# Changing a nanobody against a DUF1573 domain-containing protein

The target was a DUF1573 domain-containing protein from Kiritimatiellota.

Target sequence: MMKRMVFLLAALLLPMLGKAVQGYKLVCDAPVYNFGTVDQTAVITNVFILRNEGDLTFPFKYIHTSCGCTKGRLEKRMIGPGEEVKLTAVYKAKNRSGRQKKSLRVIPMDSAEPAIVLYLEGFVNAP

Starting nanobody, numbered sequentially along the chain: DVQLQASGGGSVQAGGSLRLSCVASQNNVDNYTFGWYRQVPGSQRERVALIHGGFTIHAGSVEGRFTISRDNAKNSIYLQMNNLKPEDSAVYYCRAIHEESYWGQGTQVTVSS

Computed backbone of the complex, before any changes:
């Protein structure tokens, strides 16, 4: 019984080593933009307002999009505590049809996980 | 995997300086983010500085006193620590970040008043 408890305590302590606190928190009041119904000639632009509600500066690395039809640009690389910034998202409907939902993942320098995920969604008419 | 070896810690009086070094075991880490973190007993590791492609960021508590830098020829990352204060006493860790995170061994910094 004693040997099993000792091994369990050691196993529980090992996973805690090496963790880091992120310290920033990106939020957006309107993280999904619905562009309605458009034709394939459409180029959709939306500006998302992001705010860092955490205590540490957010260190922006890049935006990962779900397809090459979608691009995103964050206006600053460093977003301080309480600071608001604009993310401009552009979706090109060329050669698309039907229901669309495109993601923009905002990736920090200090994690592989997105700090926030934003969406452009709508319907594209067939030609 | 990237292996990281940190060194340069020690004891110093308040107002003094130290330079931490971190040697990376692999070349071709151009897209990696490197950082210095510190930890006091009972707390989680806190971010002190990051460097990526010449772009740097420092924690507010060390801004103007600490400087992260990188020497690609030596596969080394540095933390120059000036005007040290007792609250800077901690174990310092270097970190490499890409798809996964890799940590170096800690190096103790002790600042006495």
């Amino acid at each position: 019984m004693m040997k099993r408890m000792v091994f369990l305590l050691a196993a529980l302590l090992l996973p805690m080593l090496g963790k880091a606190v992120q310290g920033y928190k990106l939020v957006c009041d309107a993280p999904v933009y619905n562009f309605g119904t458009v034709d394939q000639t459409a180029v959709i632009t939306n500006v998302f307002i992001l705010r860092n509600e955490g205590d540490l500066t957010f260190p922006f690395k890049y935006i990962h999009t779900s397809c090459g039809c979608t691009k995103g640009r964050l206006e600053k690389r460093m977003i301080g505590p309480g600071e608001e910034v604009k993310l401009t998202a552009v979706y090109k409907a060329k050669n698309r049809s039907g229901r669309q939902k495109k993601s923009l993942r905002v990736i920090p320098m200090d994690s592989a996980e997105p700090a926030i995920v934003l969406y452009l969604e709508g319907f594209v008419n067939a030609p | 995997d990237v292996q990281l070896q940190a060194s340069g810690g020690g004891s110093v009086q308040a107002g003094g300086s130290l330079r931490l070094s971190c040697v990376a075991s692999q070349n071709n880490v151009d897209n990696y983010t490197f950082g210095w973190y510190r930890q006091v007993p009972g707390s989680q590791r806190e971010r002190v500085a990051l460097i990526h492609g010449g772009f740097t960021i420092h924690a507010g508590s060390v801004e103007g006193r600490f400087t992260i830098s990188r020497d690609n020829a030596k596969n080394s990352i540095y933390l120059q620590m000036n005007n040290l204060k007792p609250e800077d006493s901690a174990v310092y860790y270097c970190r490499a970040i890409h798809e996964e995170s890799y940590w170096g061994q800690g190096t103790q910094v002790t600042v006495s008043s």

All the structures and binding outcomes described here came from computation rather than experiment.

## Ile57→Phe

Ile57→Phe, in the binder's CDR2, seemed to help predicted binding. Isoleucine had rested against the target's Thr57 and Met78, and phenylalanine kept both partners, while binder Leu50 picked up a contact with target Met109. The broader ring probably covered this patch more fully, and methionine is a good partner for an aromatic side chain. This candidate became the working design.

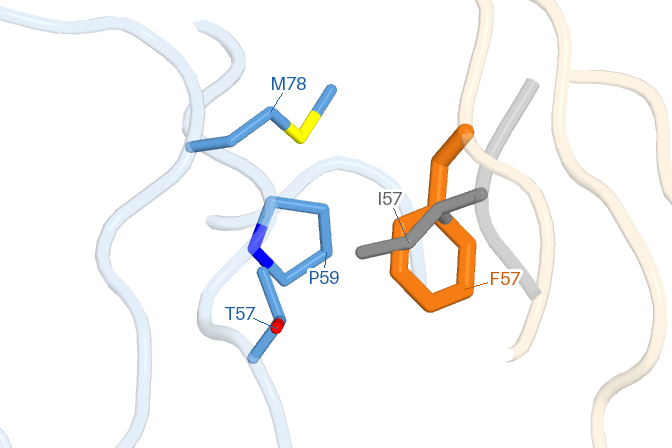
Binder Ile57→Phe, with the old side chain in gray, the new one in orange, and target Thr57, Pro59 and Met78 in blue. In every panel, a dashed line is a polar contact in that particular model; a bond that most other predictions lack is treated as absent in the text.

## Thr33→Gln and Glu99→Tyr

With Thr33→Gln in CDR1 and Glu99→Tyr in CDR3, the nanobody was predicted to bind far worse. Thr33 had lain against target Met109 and hydrogen-bonded to its backbone, whereas Glu99 only grazed target Ala112. The candidate could not be placed reliably on the target. A longer glutamine might have spoiled that short-range hydrogen bond, but the tyrosine could also have been responsible.

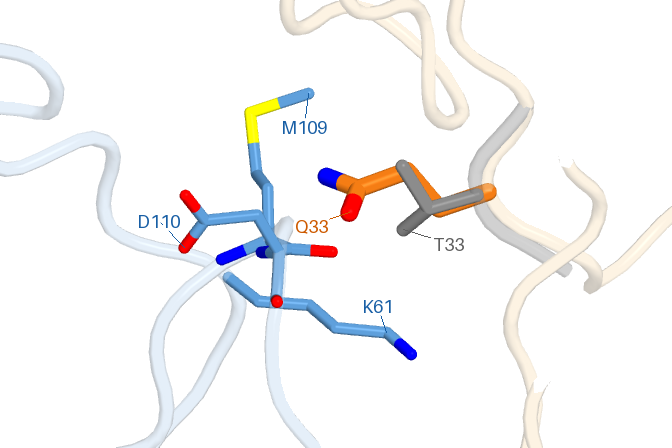
Thr33→Gln, laid onto the earlier design's pose, with target Lys61, Met109 and Asp110.

## Thr56→Ile

The computed interface for Thr56→Ile, in CDR2, was poorer than the working design's. Both side chains merely brushed target Met78, so the extra hydrophobic surface found little to cover. Binder His52 also lost its contact with target Met109, perhaps through a small shift of the loop. Thr56 stayed.

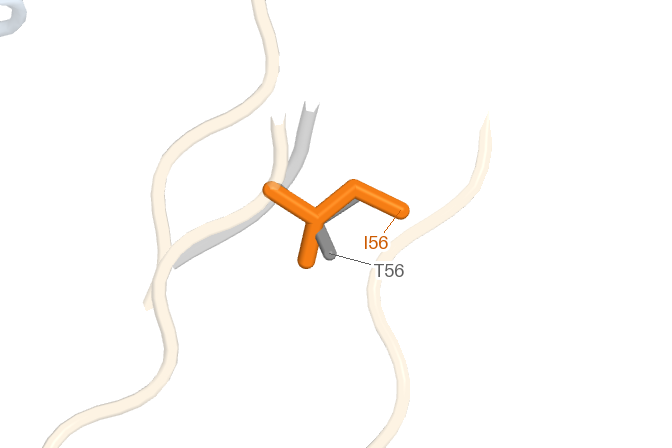
Thr56→Ile, with the old binder laid onto the new pose and no target residue near enough to draw.

## Phe55→Ile and Thr56→Ile

The candidate combining Phe55→Ile and Thr56→Ile in CDR2 gained predicted affinity. In the working design, Phe55 had leaned only on target Arg77; isoleucine reached both Arg77 and Met109. Ile56 still hardly met Met78, and binder His52 again lost Met109.

Because Thr56→Ile alone had been unfavorable on the same background, the gain pointed to Ile55, whose compact, branched side chain may have fitted better between the arginine's aliphatic stem and the methionine. Both changes were carried forward.

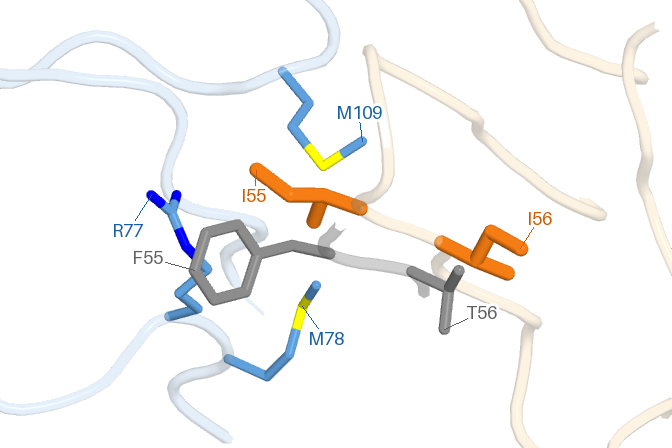
Phe55→Ile and Thr56→Ile, with target Arg77, Met78 and Met109.

## His52→Trp

His52→Trp, also in CDR2, appeared to strengthen modelled binding. Histidine had by now settled against Lys61, on a strand of the target, and tryptophan kept that partner. An indole offers more surface to a lysine's hydrocarbon chain and can interact favorably with its charged tip, either of which could explain the gain. Trp52 joined the working design.

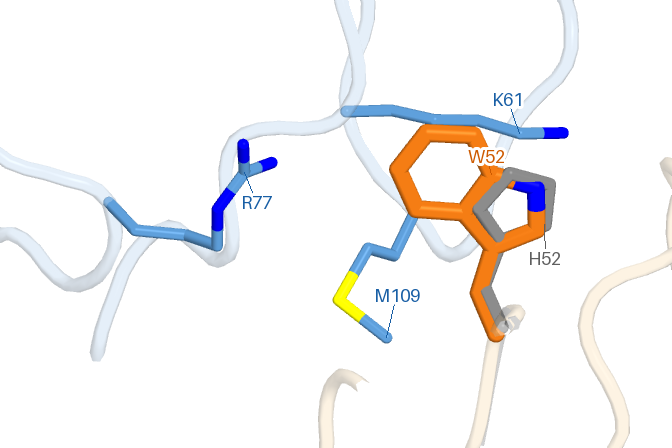
His52→Trp, with target Lys61, Arg77 and Met109.

## Ile55→Thr and Ile97→Arg

Pairing Ile55→Thr in CDR2 with Ile97→Arg in CDR3 made predicted binding much worse. Ile55 had sat against target Arg77 and Met109, and Ile97 against Asp110 and Ser111; the candidate had no dependable binding pose. Threonine offered less nonpolar surface, and arginine may have been too long for its site despite the nearby aspartate. The two effects could not be separated, and both isoleucines stayed.

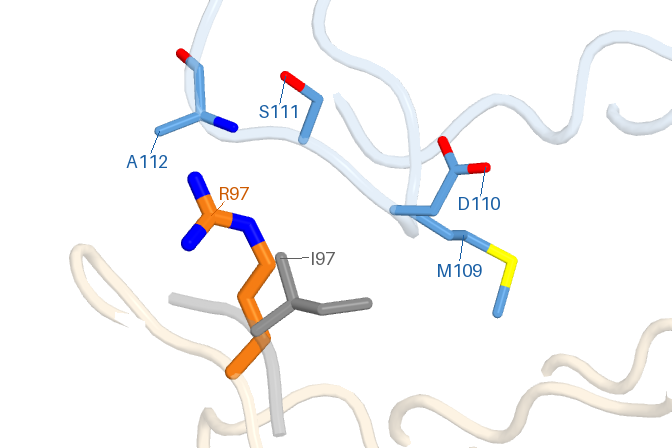
Ile97→Arg, with target Met109, Asp110, Ser111 and Ala112.

## Thr33→Tyr and Trp52→Asp

With Thr33→Tyr in CDR1 and Trp52→Asp in CDR2, the computed interface fell far below the working design's. Threonine's hydrogen bond to the target's Met109 backbone and tryptophan's contact with Lys61 were both at stake, and no convincing complex emerged. Aspartate could in principle have paired with the lysine, but nothing suggested a rescue. Neither change was kept.

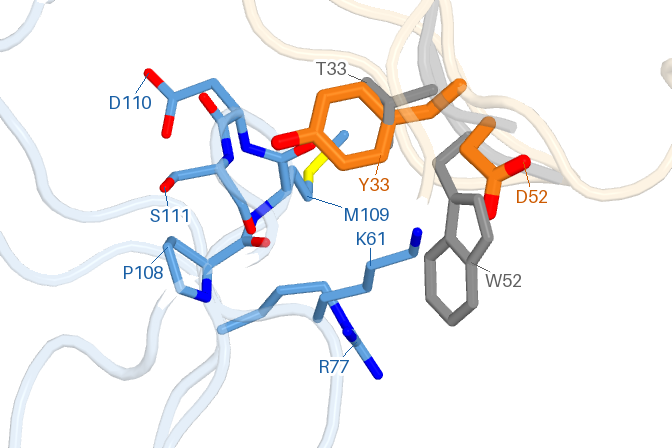
Thr33→Tyr and Trp52→Asp, laid onto the earlier design's pose, with target Lys61, Arg77 and Pro108 through Ser111.

## Thr33→Tyr

The candidate carrying only Thr33→Tyr lost a great deal of predicted affinity. Even with Trp52 intact, it could not be docked with any certainty, so the tyrosine was sufficient to disrupt the model. Threonine had held its hydroxyl close to the target's Met109 backbone. Tyrosine carries its hydroxyl much farther out, on a ring that probably had no room. Thr33 was retained.

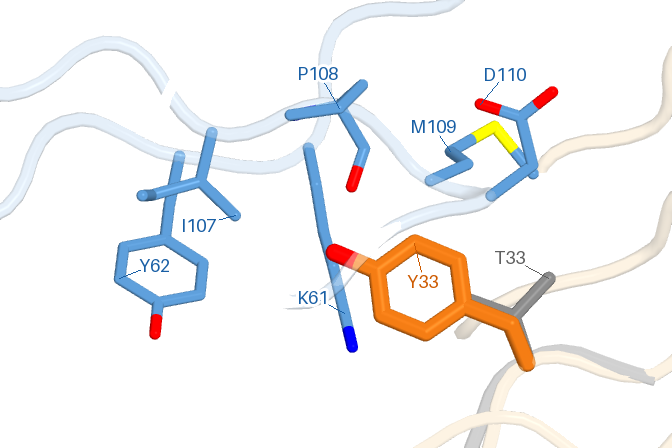
Thr33→Tyr, laid onto the earlier design's pose, with target Lys61, Tyr62 and Ile107 through Asp110.

## Glu99→Ser

Glu99→Ser, in CDR3, seemed not to matter for predicted binding. Serine, like glutamate, only skimmed target Ala112. The negative charge was apparently contributing little at this edge of the interface, and the working design stayed as it was.

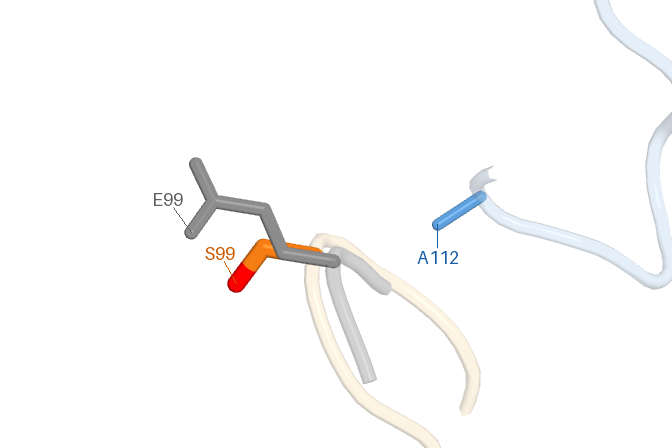
Glu99→Ser, with target Ala112.

## Leu50→Pro

With Leu50→Pro in CDR2, the nanobody was expected to bind far more weakly. Leucine had touched target Pro59, Met109 and Asp110, bridging separate stretches of the chain, and the proline candidate found no trustworthy pose. Proline has less reach and no backbone NH, so it may have both emptied that space and distorted the binder locally. Leu50 stayed.

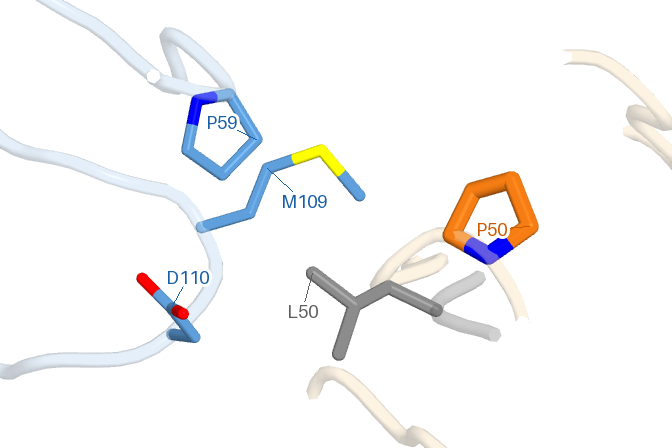
Leu50→Pro, laid onto the earlier design's pose, with target Pro59, Met109 and Asp110.

## Ile97→Tyr

The modelled interface for Ile97→Tyr, in CDR3, was much poorer than the working design's. Isoleucine had nestled against target Asp110 and Ser111; with tyrosine, the binding arrangement became uncertain. Together with the earlier arginine-containing candidate, this suggested limited room for a long side chain beside that loop. The change was dropped.

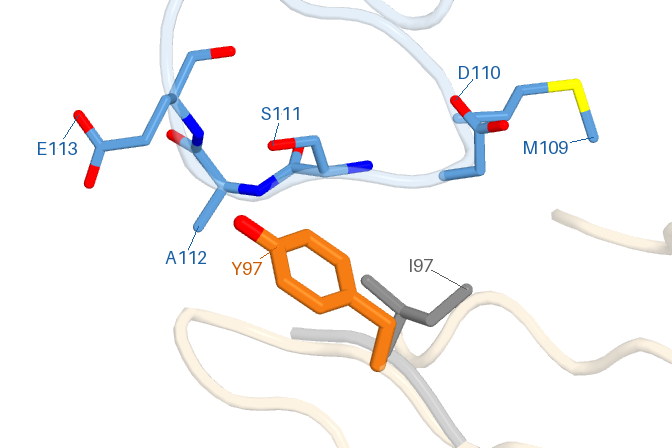
Ile97→Tyr, laid onto the earlier design's pose, with target Met109 through Glu113.

## Glu99→Asn and Glu100→Pro

The candidate with Glu99→Asn and Glu100→Pro in CDR3 gained predicted affinity. Asparagine made a firm contact with target Ala112, which glutamate had only grazed, while position 100 had no lasting target contact before or after.

Since serine at 99 had been neutral, removing that charge alone was an unlikely explanation. Asparagine may have fitted better, proline may have steadied the loop, or shedding both charges may have helped near target Asp110. Neither change was isolated, and both entered the working design.

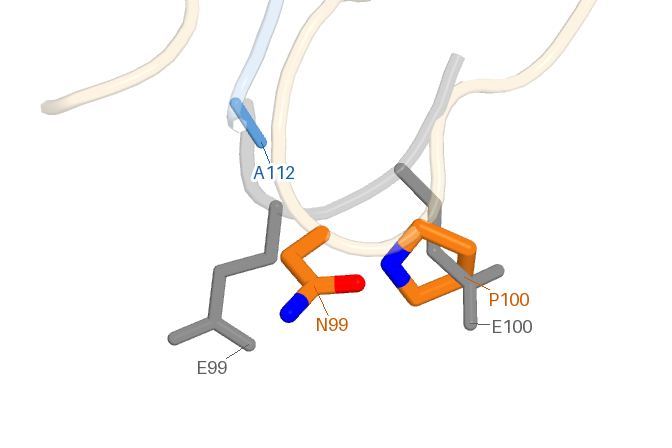
Glu99→Asn and Glu100→Pro, with target Ala112.

## Asn28→Ile

Asn28→Ile, in CDR1, appeared to hurt modelled binding. Neither residue engaged the target steadily, but contacts shifted elsewhere. Binder Asn31 lost its backbone hydrogen bond to target Lys61, and binder Arg47 stopped packing against Asp110, although binder Arg95 gained a hydrogen bond to the Asp110 backbone. The effect was presumably indirect, perhaps through the shape of CDR1, and the change was set aside.

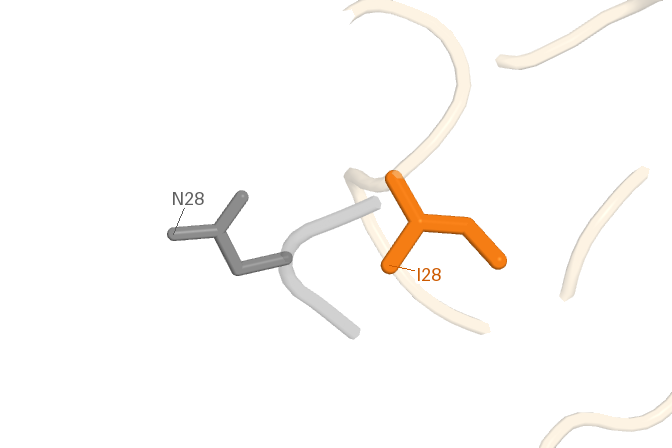
Asn28→Ile, with the old binder laid onto the new pose and no target residue within drawing range.

## Val29→Phe and His98→Asn

Combining Val29→Phe in CDR1 with His98→Asn in CDR3 gave weaker predicted binding. Position 29 made no persistent target contact with either side chain, and position 98 stayed at the fringe of target Ala112. The hydrogen bond from the binder's Asn31 backbone to target Lys61 disappeared again. A bulky phenylalanine might have displaced CDR1, though this pair could not establish that. Neither change was kept.

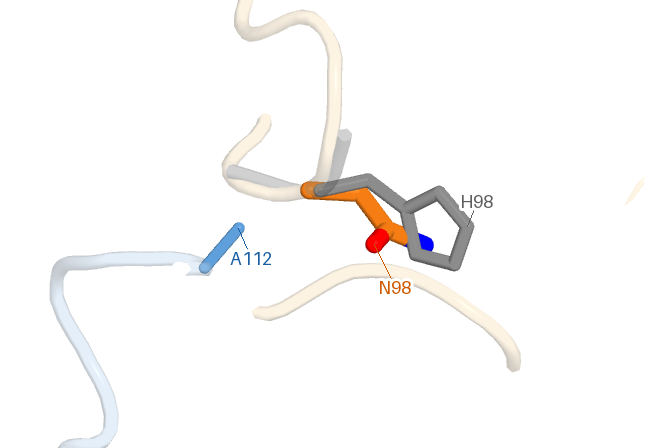
His98→Asn, with target Ala112.

## Thr33→Val and Ile56→Tyr

With Thr33→Val in CDR1 and Ile56→Tyr in CDR2, the computed interface was far worse than the working design's. Thr33 had by then been hydrogen-bonding to target Lys61 as well as to the Met109 backbone, while Ile56 was only just in reach of Met78. No reliable pose remained. Valine has threonine's shape without its hydroxyl, making lost hydrogen bonds a plausible cause, but Tyr56 could not be excluded. Both changes were dropped.

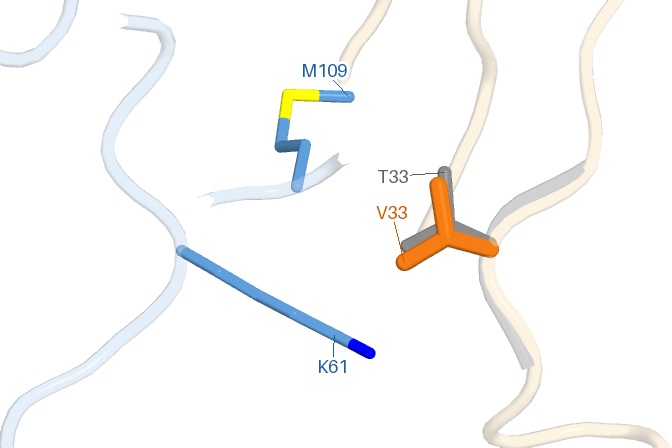
Thr33→Val, laid onto the earlier design's pose, with target Lys61 and Met109.

## Gly53→Lys

The Gly53→Lys candidate kept about the same predicted affinity. This CDR2 position had no stable contact with the target as either glycine or lysine. The long, charged side chain was probably accommodated in solvent, and the working design kept its glycine.

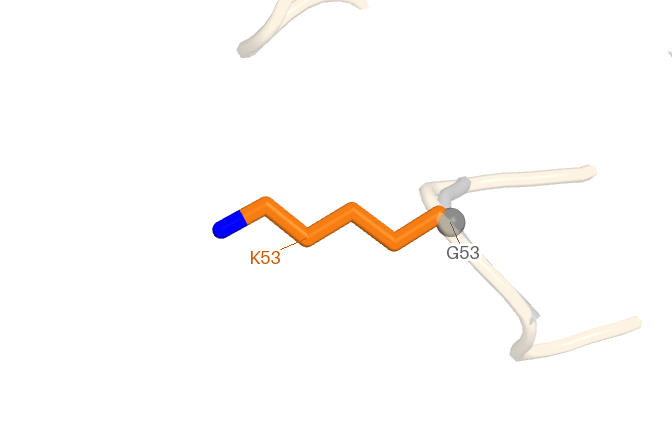
Gly53→Lys, with no target residue close enough to draw.

## Asn28→Ile and His98→Asn

Asn28→Ile in CDR1 and His98→Asn in CDR3 together seemed to make little difference to predicted binding. Position 28 still lacked a steady partner, and position 98 still only brushed target Ala112. Ile28 alone had been unfavorable, so Asn98 may have offset it, but the contacts did not explain how. The pair was not carried forward.

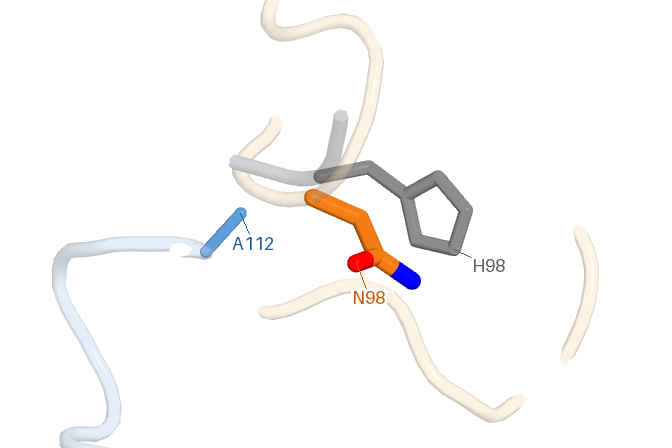
His98→Asn, with target Ala112.

## The final design

The best design overall was the one reached with Glu99→Asn and Glu100→Pro, which also carried His52→Trp, Phe55→Ile, Thr56→Ile and Ile57→Phe. It was predicted to bind far better than the starting nanobody, with a confidently modelled interface.

Final sequence: DVQLQASGGGSVQAGGSLRLSCVASQNNVDNYTFGWYRQVPGSQRERVALIWGGIIFHAGSVEGRFTISRDNAKNSIYLQMNNLKPEDSAVYYCRAIHNPSYWGQGTQVTVSS

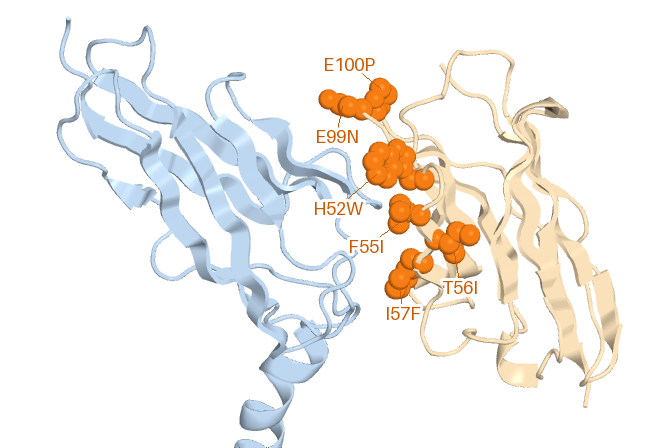
The whole final complex, with the target in pale blue, the binder in pale orange and the side chains that differ from the start as orange spheres.

## What the predictions favored against this target

The modelled interface centered on the target's loop from Met109 to Ala112, with Lys61 alongside. The predictions favored a small hydroxyl-bearing residue, threonine, at binder position 33, hydrogen-bonded to Lys61 and the Met109 backbone. Around it they favored aliphatic side chains of moderate size: Leu50 against target Pro59, Met109 and Asp110, Ile55 against Arg77 and Met109, and Ile97 against Asp110 and Ser111.

Aromatic rings were favored at two binder positions, Trp52 against target Lys61 and Phe57 against target Thr57 and Met78. Binder Asn99, meeting Ala112, was favored in combination with Pro100. The framework contributed too, though it was never varied: binder Arg47 formed a salt bridge with Asp110 and a hydrogen bond to the target's Thr57 backbone, and binder Gln44 rested on Val21.

The predictions argued most strongly against tyrosine at binder positions 33 or 97 and proline at 50, and every candidate that replaced Thr33 fared far worse. They also suggested caution with CDR1 changes away from the contact surface, since two candidates with weaker predicted binding had lost the bond between the binder's Asn31 backbone and target Lys61.